# Changing a minibinder against a GIY-YIG domain-containing protein

The target is a GIY-YIG domain-containing protein from the Bacteroidota/Chlorobiota group.

Target sequence: MHFVYILFSEKYNRHYTGLTSNLDQRLHEHNSGQNKSTKPYKPWKIIHFESFTTRLEARQKEIYFKSGIGREKIKEFHNIKLKDY

Starting binder sequence: SILILMFDKSYEEIEAIAKENGVDSSKVENKLSDLEDEPTDEESAKKLYEEVLSIIDNAESFSDDVKERIKKVTFSFYKLALIKVAIEQLLNQ

Computed backbone of the complex, before any changes:
């Protein structure tokens, strides 16, 4: 099982899109500073994820979320998350 | 790029080898995904491959047999990276 996930840093108002086979392990790695791109903006939380049977399908969705259109879609997840409070 | 899509196939092969041997490959895959770079010449392709070998060698949960099988998968990628670099250099002349 492969996951495309979106992290949000509330403190720095930043998003990150990634791909992993283990969500809990990967979130821990980001929050312990093991990724150069996400280390400066700890802490992170997952605001969205999607599961895929193949890594190829997951990669295609990761590419989408990193595109301009995909970044606009991410704003919808952010707004939903904020409204939960 | 085409090279990133070929990485995806190697990850599935690595996962299959790990599953056959009852070990989790997710930490190794995460470290490899942080190295997904496009080498621009033979030297940078060699450096990328050496970093991949180091990640595999440092996977303490992997037996020597698992490490050797995974290294064979990654060597195939190294050859493809060299071919891609050679083609791009020819096209950019």
């Amino acid at each position: 099982m492969h996951f495309v996930y979106i992290l949000f840093s509330e403190k720095y108002n930043r998003h990150y899109t990634g791909l992993t086979s283990n969500l809990d392990q990967r979130l821990h790695e980001h929050n312990s500073g093991q990724n150069k791109s996400t280390k400066p903006y700890k802490p992170w939380k997952i605001i969205h994820f999607e599961s895929f049977t193949t890594r190829l399908e997951a990669r295609q969705k990761e590419i989408y979320f990193k595109s301009g259109i995909g970044r606009e879609k991410i704003k919808e997840f952010h707004n939903i998350k904020l409204k939960d409070y | 790029s085409i090279l990133i899509l070929m990485f995806d196939k190697s990850y599935e092969e690595i996962e299959a080898i790990a599953k056959e041997n009852g070990v989790d490959s997710s930490k190794v895959e995460n470290k490899l995904s942080d190295l997904e770079d496009e080498p621009t010449d033979e030297e940078s392709a060699k450096k990328l491959y050496e970093e991949v070998l180091s990640i595999i060698d440092n996977a303490e949960s992997f037996s020597d047999d698992v490490k050797e099988r995974i290294k064979k998968v990654t060597f195939s990628f190294y050859k493809l990276a060299l071919i891609k670099v050679a083609i791009e250099q020819l096209l950019n002349q």

Every structure and binding outcome described here is computed, not measured.

## I4V

Replacing I4 in the binder's first helix with valine leaves predicted affinity essentially unchanged. Both side chains rest against target R59, so isoleucine's extra methyl group appears dispensable. The parent sequence, meaning the best design so far, keeps I4.

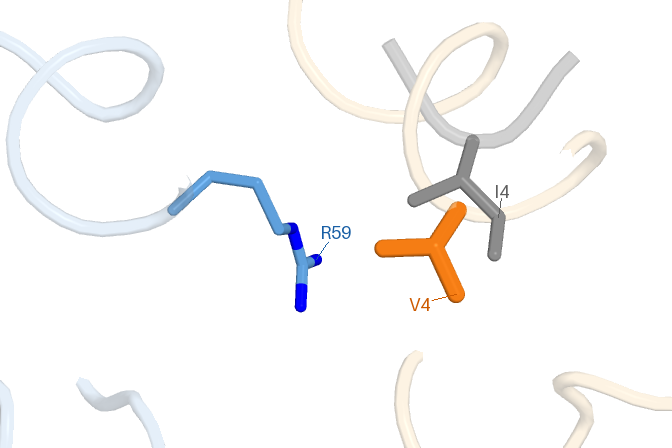
I4V beside target R59, with the old side chain in gray, the new one in orange and target residues in blue. In every panel, a dashed line is a polar contact in that particular model; the text follows the consensus of the predictions, so the two can differ.

## S33D

The S33D mutant, in the binder's second helix, ranks worse. Serine only grazes target R26 and R55. An acid might seem a natural partner for these arginines, but the mutant cannot be placed reliably on the target, leaving the loss unexplained.

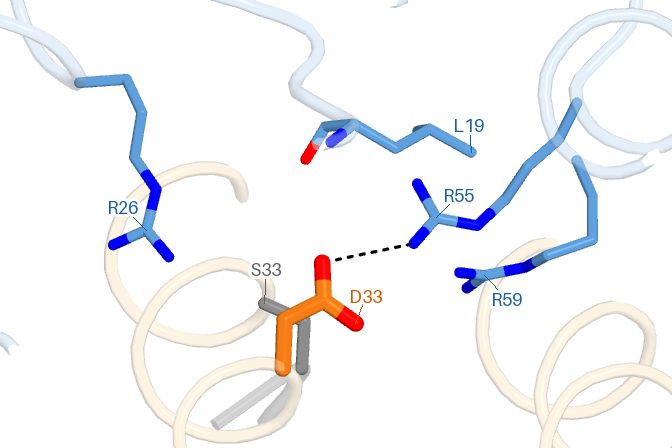
S33D with target L19, R26, R55 and R59.

## N30W

Tryptophan at binder position 30 is predicted to destabilize the complex severely. From helix 2, the original asparagine hydrogen-bonds to target T20 and E29 and lies against target R26 and E29. The mutant has no dependable binding arrangement, probably because a bulky indole cannot reproduce the small amide's polar contacts.

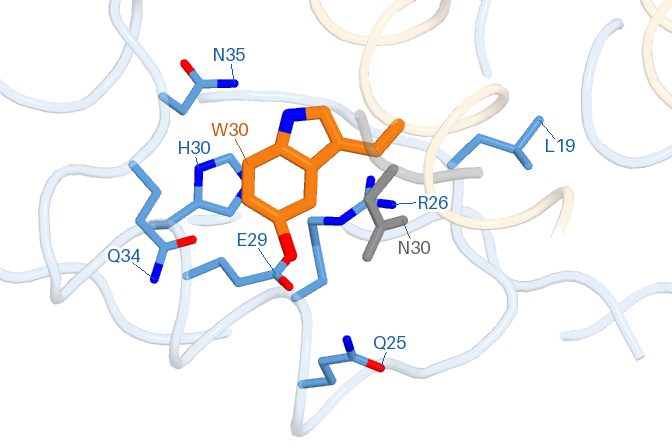
N30W among target residues including Q25, R26, E29 and N35.

## D37H

Predicted affinity increases when D37 in binder helix 2 becomes histidine. Neither residue holds a steady contact with the target, so no direct interaction explains the gain. Removing a negative charge may help, though that is conjecture. This mutant becomes the parent sequence.

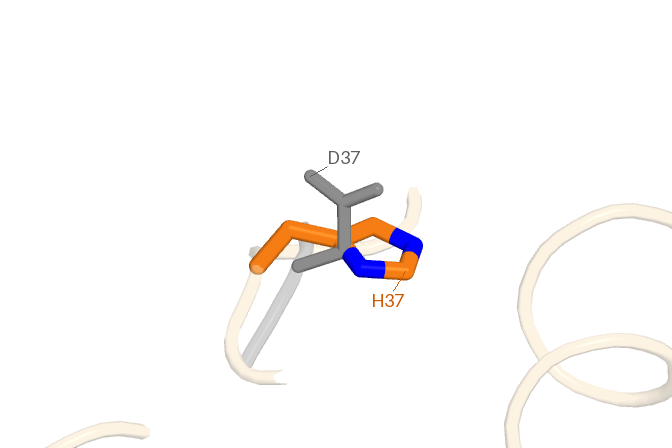
D37H, with no target residue near enough to be drawn.

## D8V

The D8V mutant ranks far worse than the parent sequence. In binder helix 1, D8 nestles against target R55 and R59 and forms salt bridges with both. Valine has no charge to offer these arginines, a likely reason that the mutant's placement becomes uncertain.

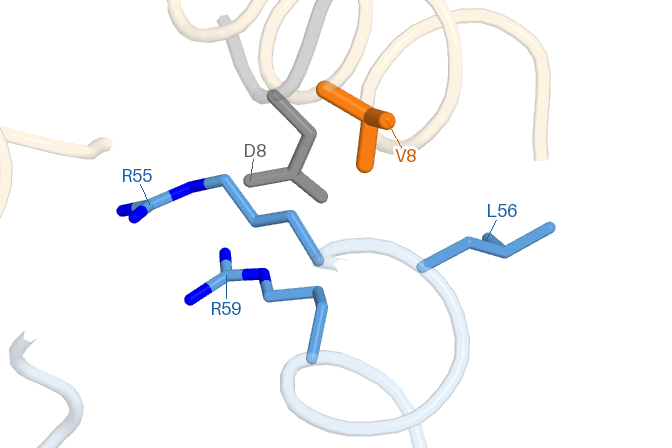
D8V with target R55, L56 and R59.

## K27H

Changing binder K27 to histidine is expected to hurt. This helix 2 lysine lies against target Q25, whereas the mutant yields no trustworthy model of the complex. Lysine's long, flexible chain can serve as a packing surface, which a shorter, stiffer histidine may fail to supply.

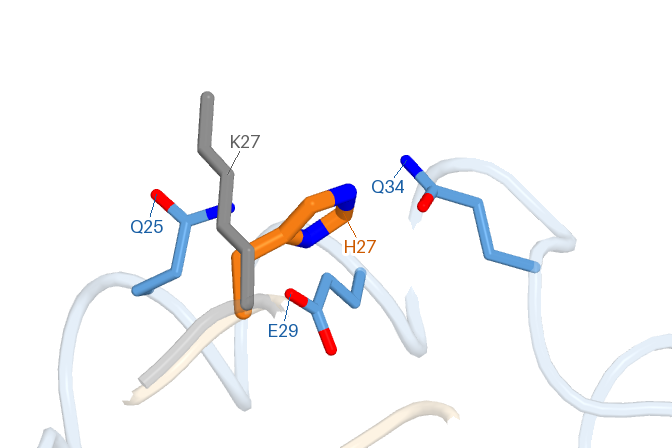
K27H with target Q25, E29 and Q34.

## D24F

With phenylalanine in place of binder D24, predicted affinity decreases sharply. D24 sits in a loop and only brushes target N22, too little contact to explain why the mutant lacks a reliable pose. An aspartate just ahead of a helix often stabilizes its first turn, so the cost may lie within the binder.

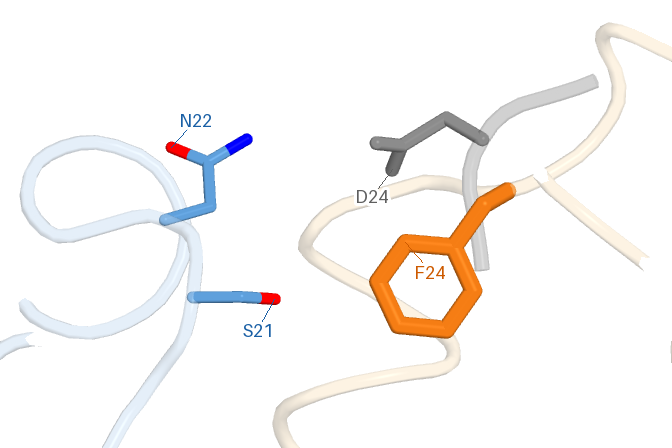
D24F laid onto the earlier design's pose, near target S21 and N22.

## D8H

Histidine at binder position 8 is predicted to be strongly destabilizing, and no convincing complex emerges. Although polar, histidine cannot replace aspartate's salt bridges to target R55 and R59. Read alongside D8V, this suggests that the position needs negative charge and that polarity alone is insufficient.

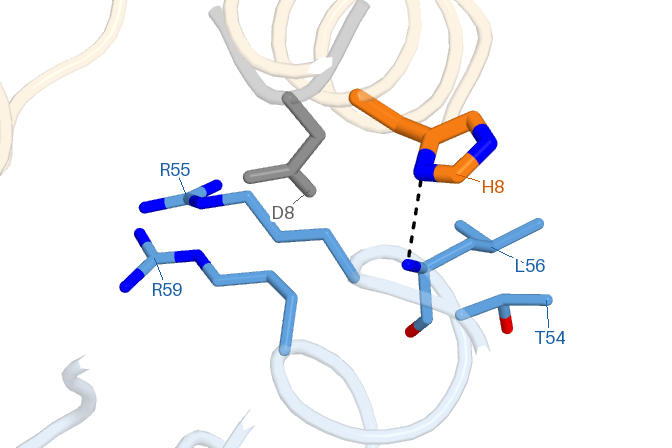
D8H with target T54, R55, L56 and R59.

## Y11L

The Y11L mutant, in binder helix 1, ranks far better. Leucine leans on target R55 as tyrosine does, but the surrounding contacts shift. Binder E15 gains a salt bridge to R55, while binder D8 loses its own to that arginine. Farther away, binder K31 now hydrogen-bonds to the backbone of target Q34, and binder E38 to target N35.

The smaller side chain may let both helices settle more favorably, a reminder to look beyond the changed residue. The parent sequence now carries Y11L/D37H.

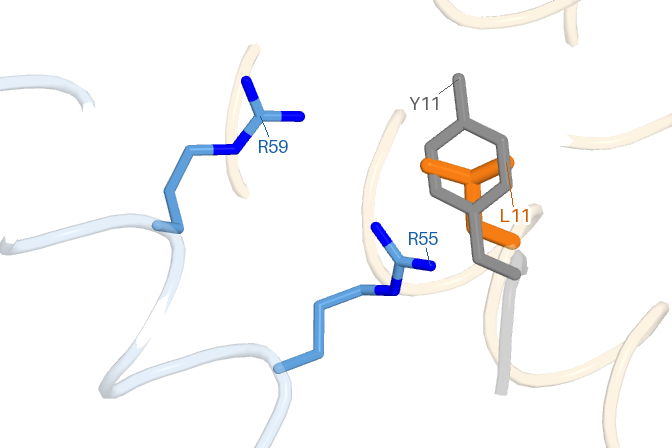
Y11L with target R55 and R59.

## E36T

Threonine at position 36 of binder helix 2 greatly decreases predicted affinity. E36 forms a salt bridge with target R59, whereas the shorter, neutral threonine makes no lasting contact. Binder E15 and E29 also lose their bridges to target R55, and renewed contacts from binder D8 and E12 to that arginine apparently do not compensate.

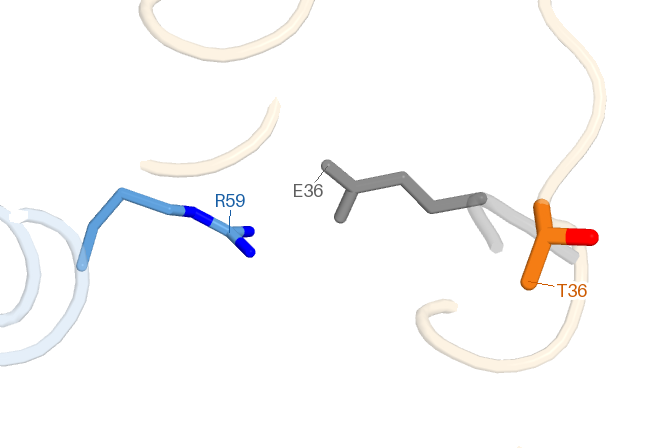
E36T beside target R59.

## H37Y

Swapping binder H37 for tyrosine is expected to hurt considerably. In the current parent sequence, histidine lightly touches target R59, E62 and K66, while tyrosine finds no steady partner. The salt bridges from binder E36 to target R59 and from binder E15 to target R55 disappear, so the larger ring may act by disturbing how the binder sits.

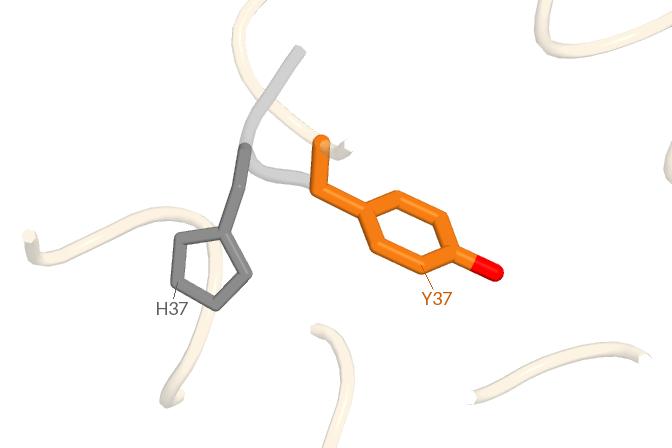
H37Y, with the old binder laid onto the new pose and no target residue close enough to show.

## E36P

The E36P mutant ranks far worse. Like threonine, proline gives up the salt bridge to target R59, and binder E15 and E29 again lose their bridges to target R55. Proline may also distort the helix, but the missing carboxylate is the simplest explanation covering both changes.

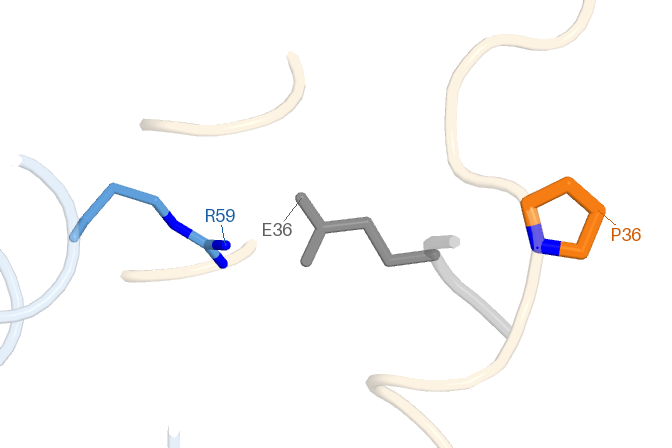
E36P beside target R59.

## S26A

Predicted affinity decreases steeply with S26A, in binder helix 2. Serine only skims target N22 and Q25, while alanine settles against N22. Yet binder E15 and E29 lose their bridges to target R55, and binder K31 its hydrogen bond to target Q34, as binder D8 and E12 regain contacts with R55. A closer local fit seems to come at the expense of the wider interface.

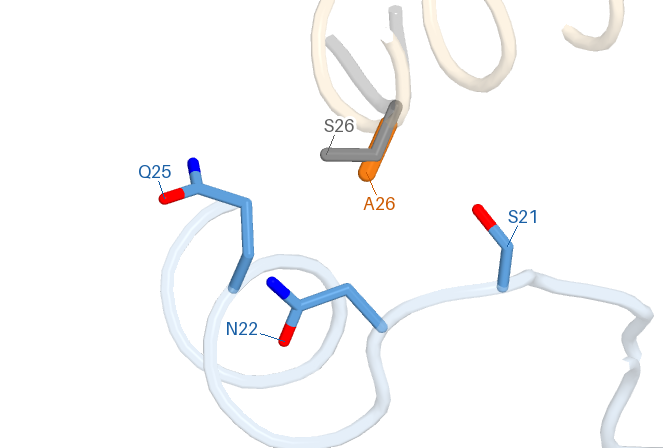
S26A with target S21, N22 and Q25.

## S33D on Y11L/D37H

Made in the current parent sequence, S33D ranks about the same and is not kept. Serine has only glancing contact with target R26. Aspartate forms a salt bridge to it but also approaches the negative target E62, so attraction and repulsion plausibly cancel. The same change ranks worse in the starting design, showing that its effect depends on the surrounding sequence.

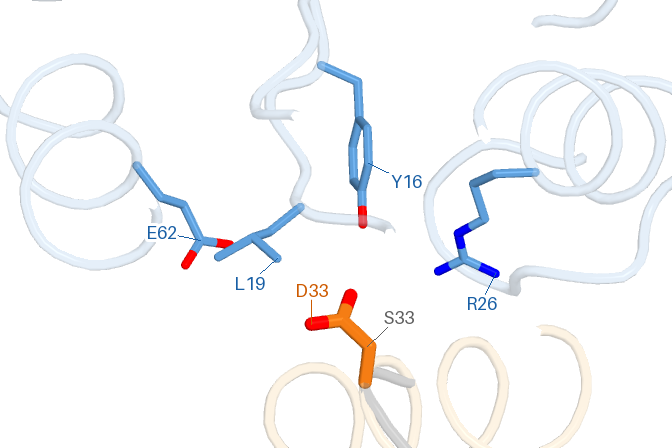
S33D with target Y16, L19, R26 and E62.

## N30K

Lysine at binder position 30 is predicted to destabilize the complex greatly. It could in principle pair with target E29, but the mutant has no well-defined placement. Both lysine and tryptophan are larger than asparagine, suggesting that the hydrogen bonds to target T20 and E29 depend on a compact amide.

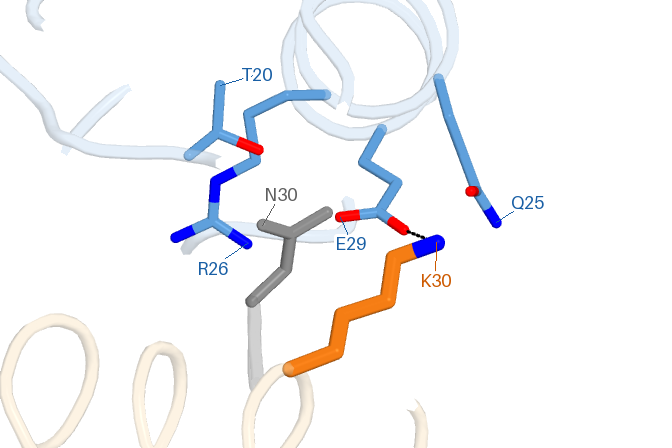
N30K with target T20, Q25, R26 and E29.

## D34S

The D34S change, in binder helix 2, is expected to hurt badly. Aspartate forms a salt bridge with target R26 and a hydrogen bond with target N35, while serine scarcely reaches either. Binder E38 also loses a hydrogen bond to target S37. A hydroxyl seems to lack the charge and reach needed here.

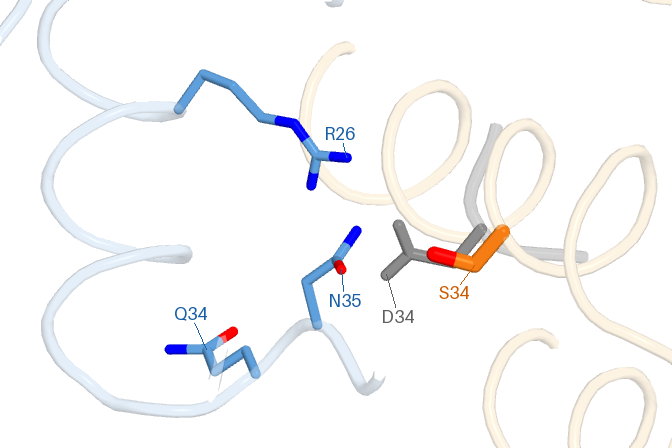
D34S with target R26, Q34 and N35.

## H37K

Lysine at binder position 37 leaves predicted affinity about level. Histidine's faint contacts give way to a salt bridge with target E62, but the new positive charge also lies near target R59 and K66. These effects probably offset each other, and the parent sequence keeps H37.

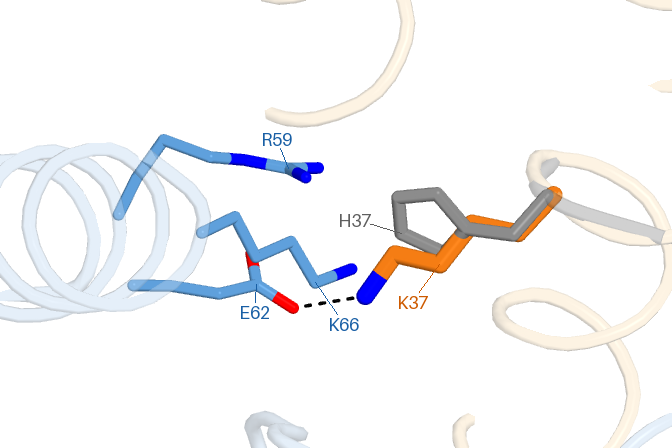
H37K with target R59, E62 and K66.

## The final design and what the target wants

The best design is Y11L/D37H, which ranks far better than the start and has a confidently predicted interface.

Final binder sequence: SILILMFDKSLEEIEAIAKENGVDSSKVENKLSDLEHEPTDEESAKKLYEEVLSIIDNAESFSDDVKERIKKVTFSFYKLALIKVAIEQLLNQ

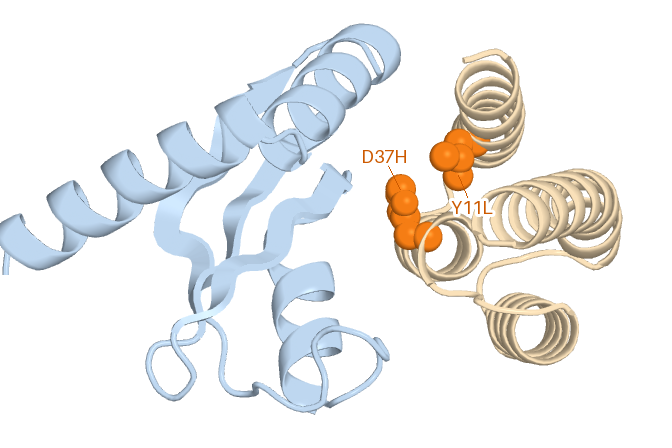
The final complex, with the target in pale blue, the binder in pale orange and the side chains changed by Y11L/D37H as orange spheres.

The predictions favor a binder that meets the target's arginines with acidic side chains. Binder D8 and E36 pair with target R59, binder E15 and E29 with target R55, and binder D34 with target R26. Every replacement tried at D8, D34 or E36 ranks far worse, while the case for binder E15 and E29 rests on modelled contacts alone.

Around these charges, the models prefer a compact amide at binder position 30 for target T20 and E29, and leucine over tyrosine at position 11 against target R55. Binder K31 and E38 add hydrogen bonds to the target loop containing Q34, N35 and S37. On the binder, position 4 accepts isoleucine or valine, and position 37 does best with histidine or lysine. Binder D24, S26 and K27 are worth keeping despite their modest contacts.

The predictions argue against removing the acids that face the arginines, enlarging binder residue 30, or placing phenylalanine at 24 or tyrosine at 37. They also give no reward for the added salt bridges at 33 and 37, where the new charge lands beside a like charge on the target.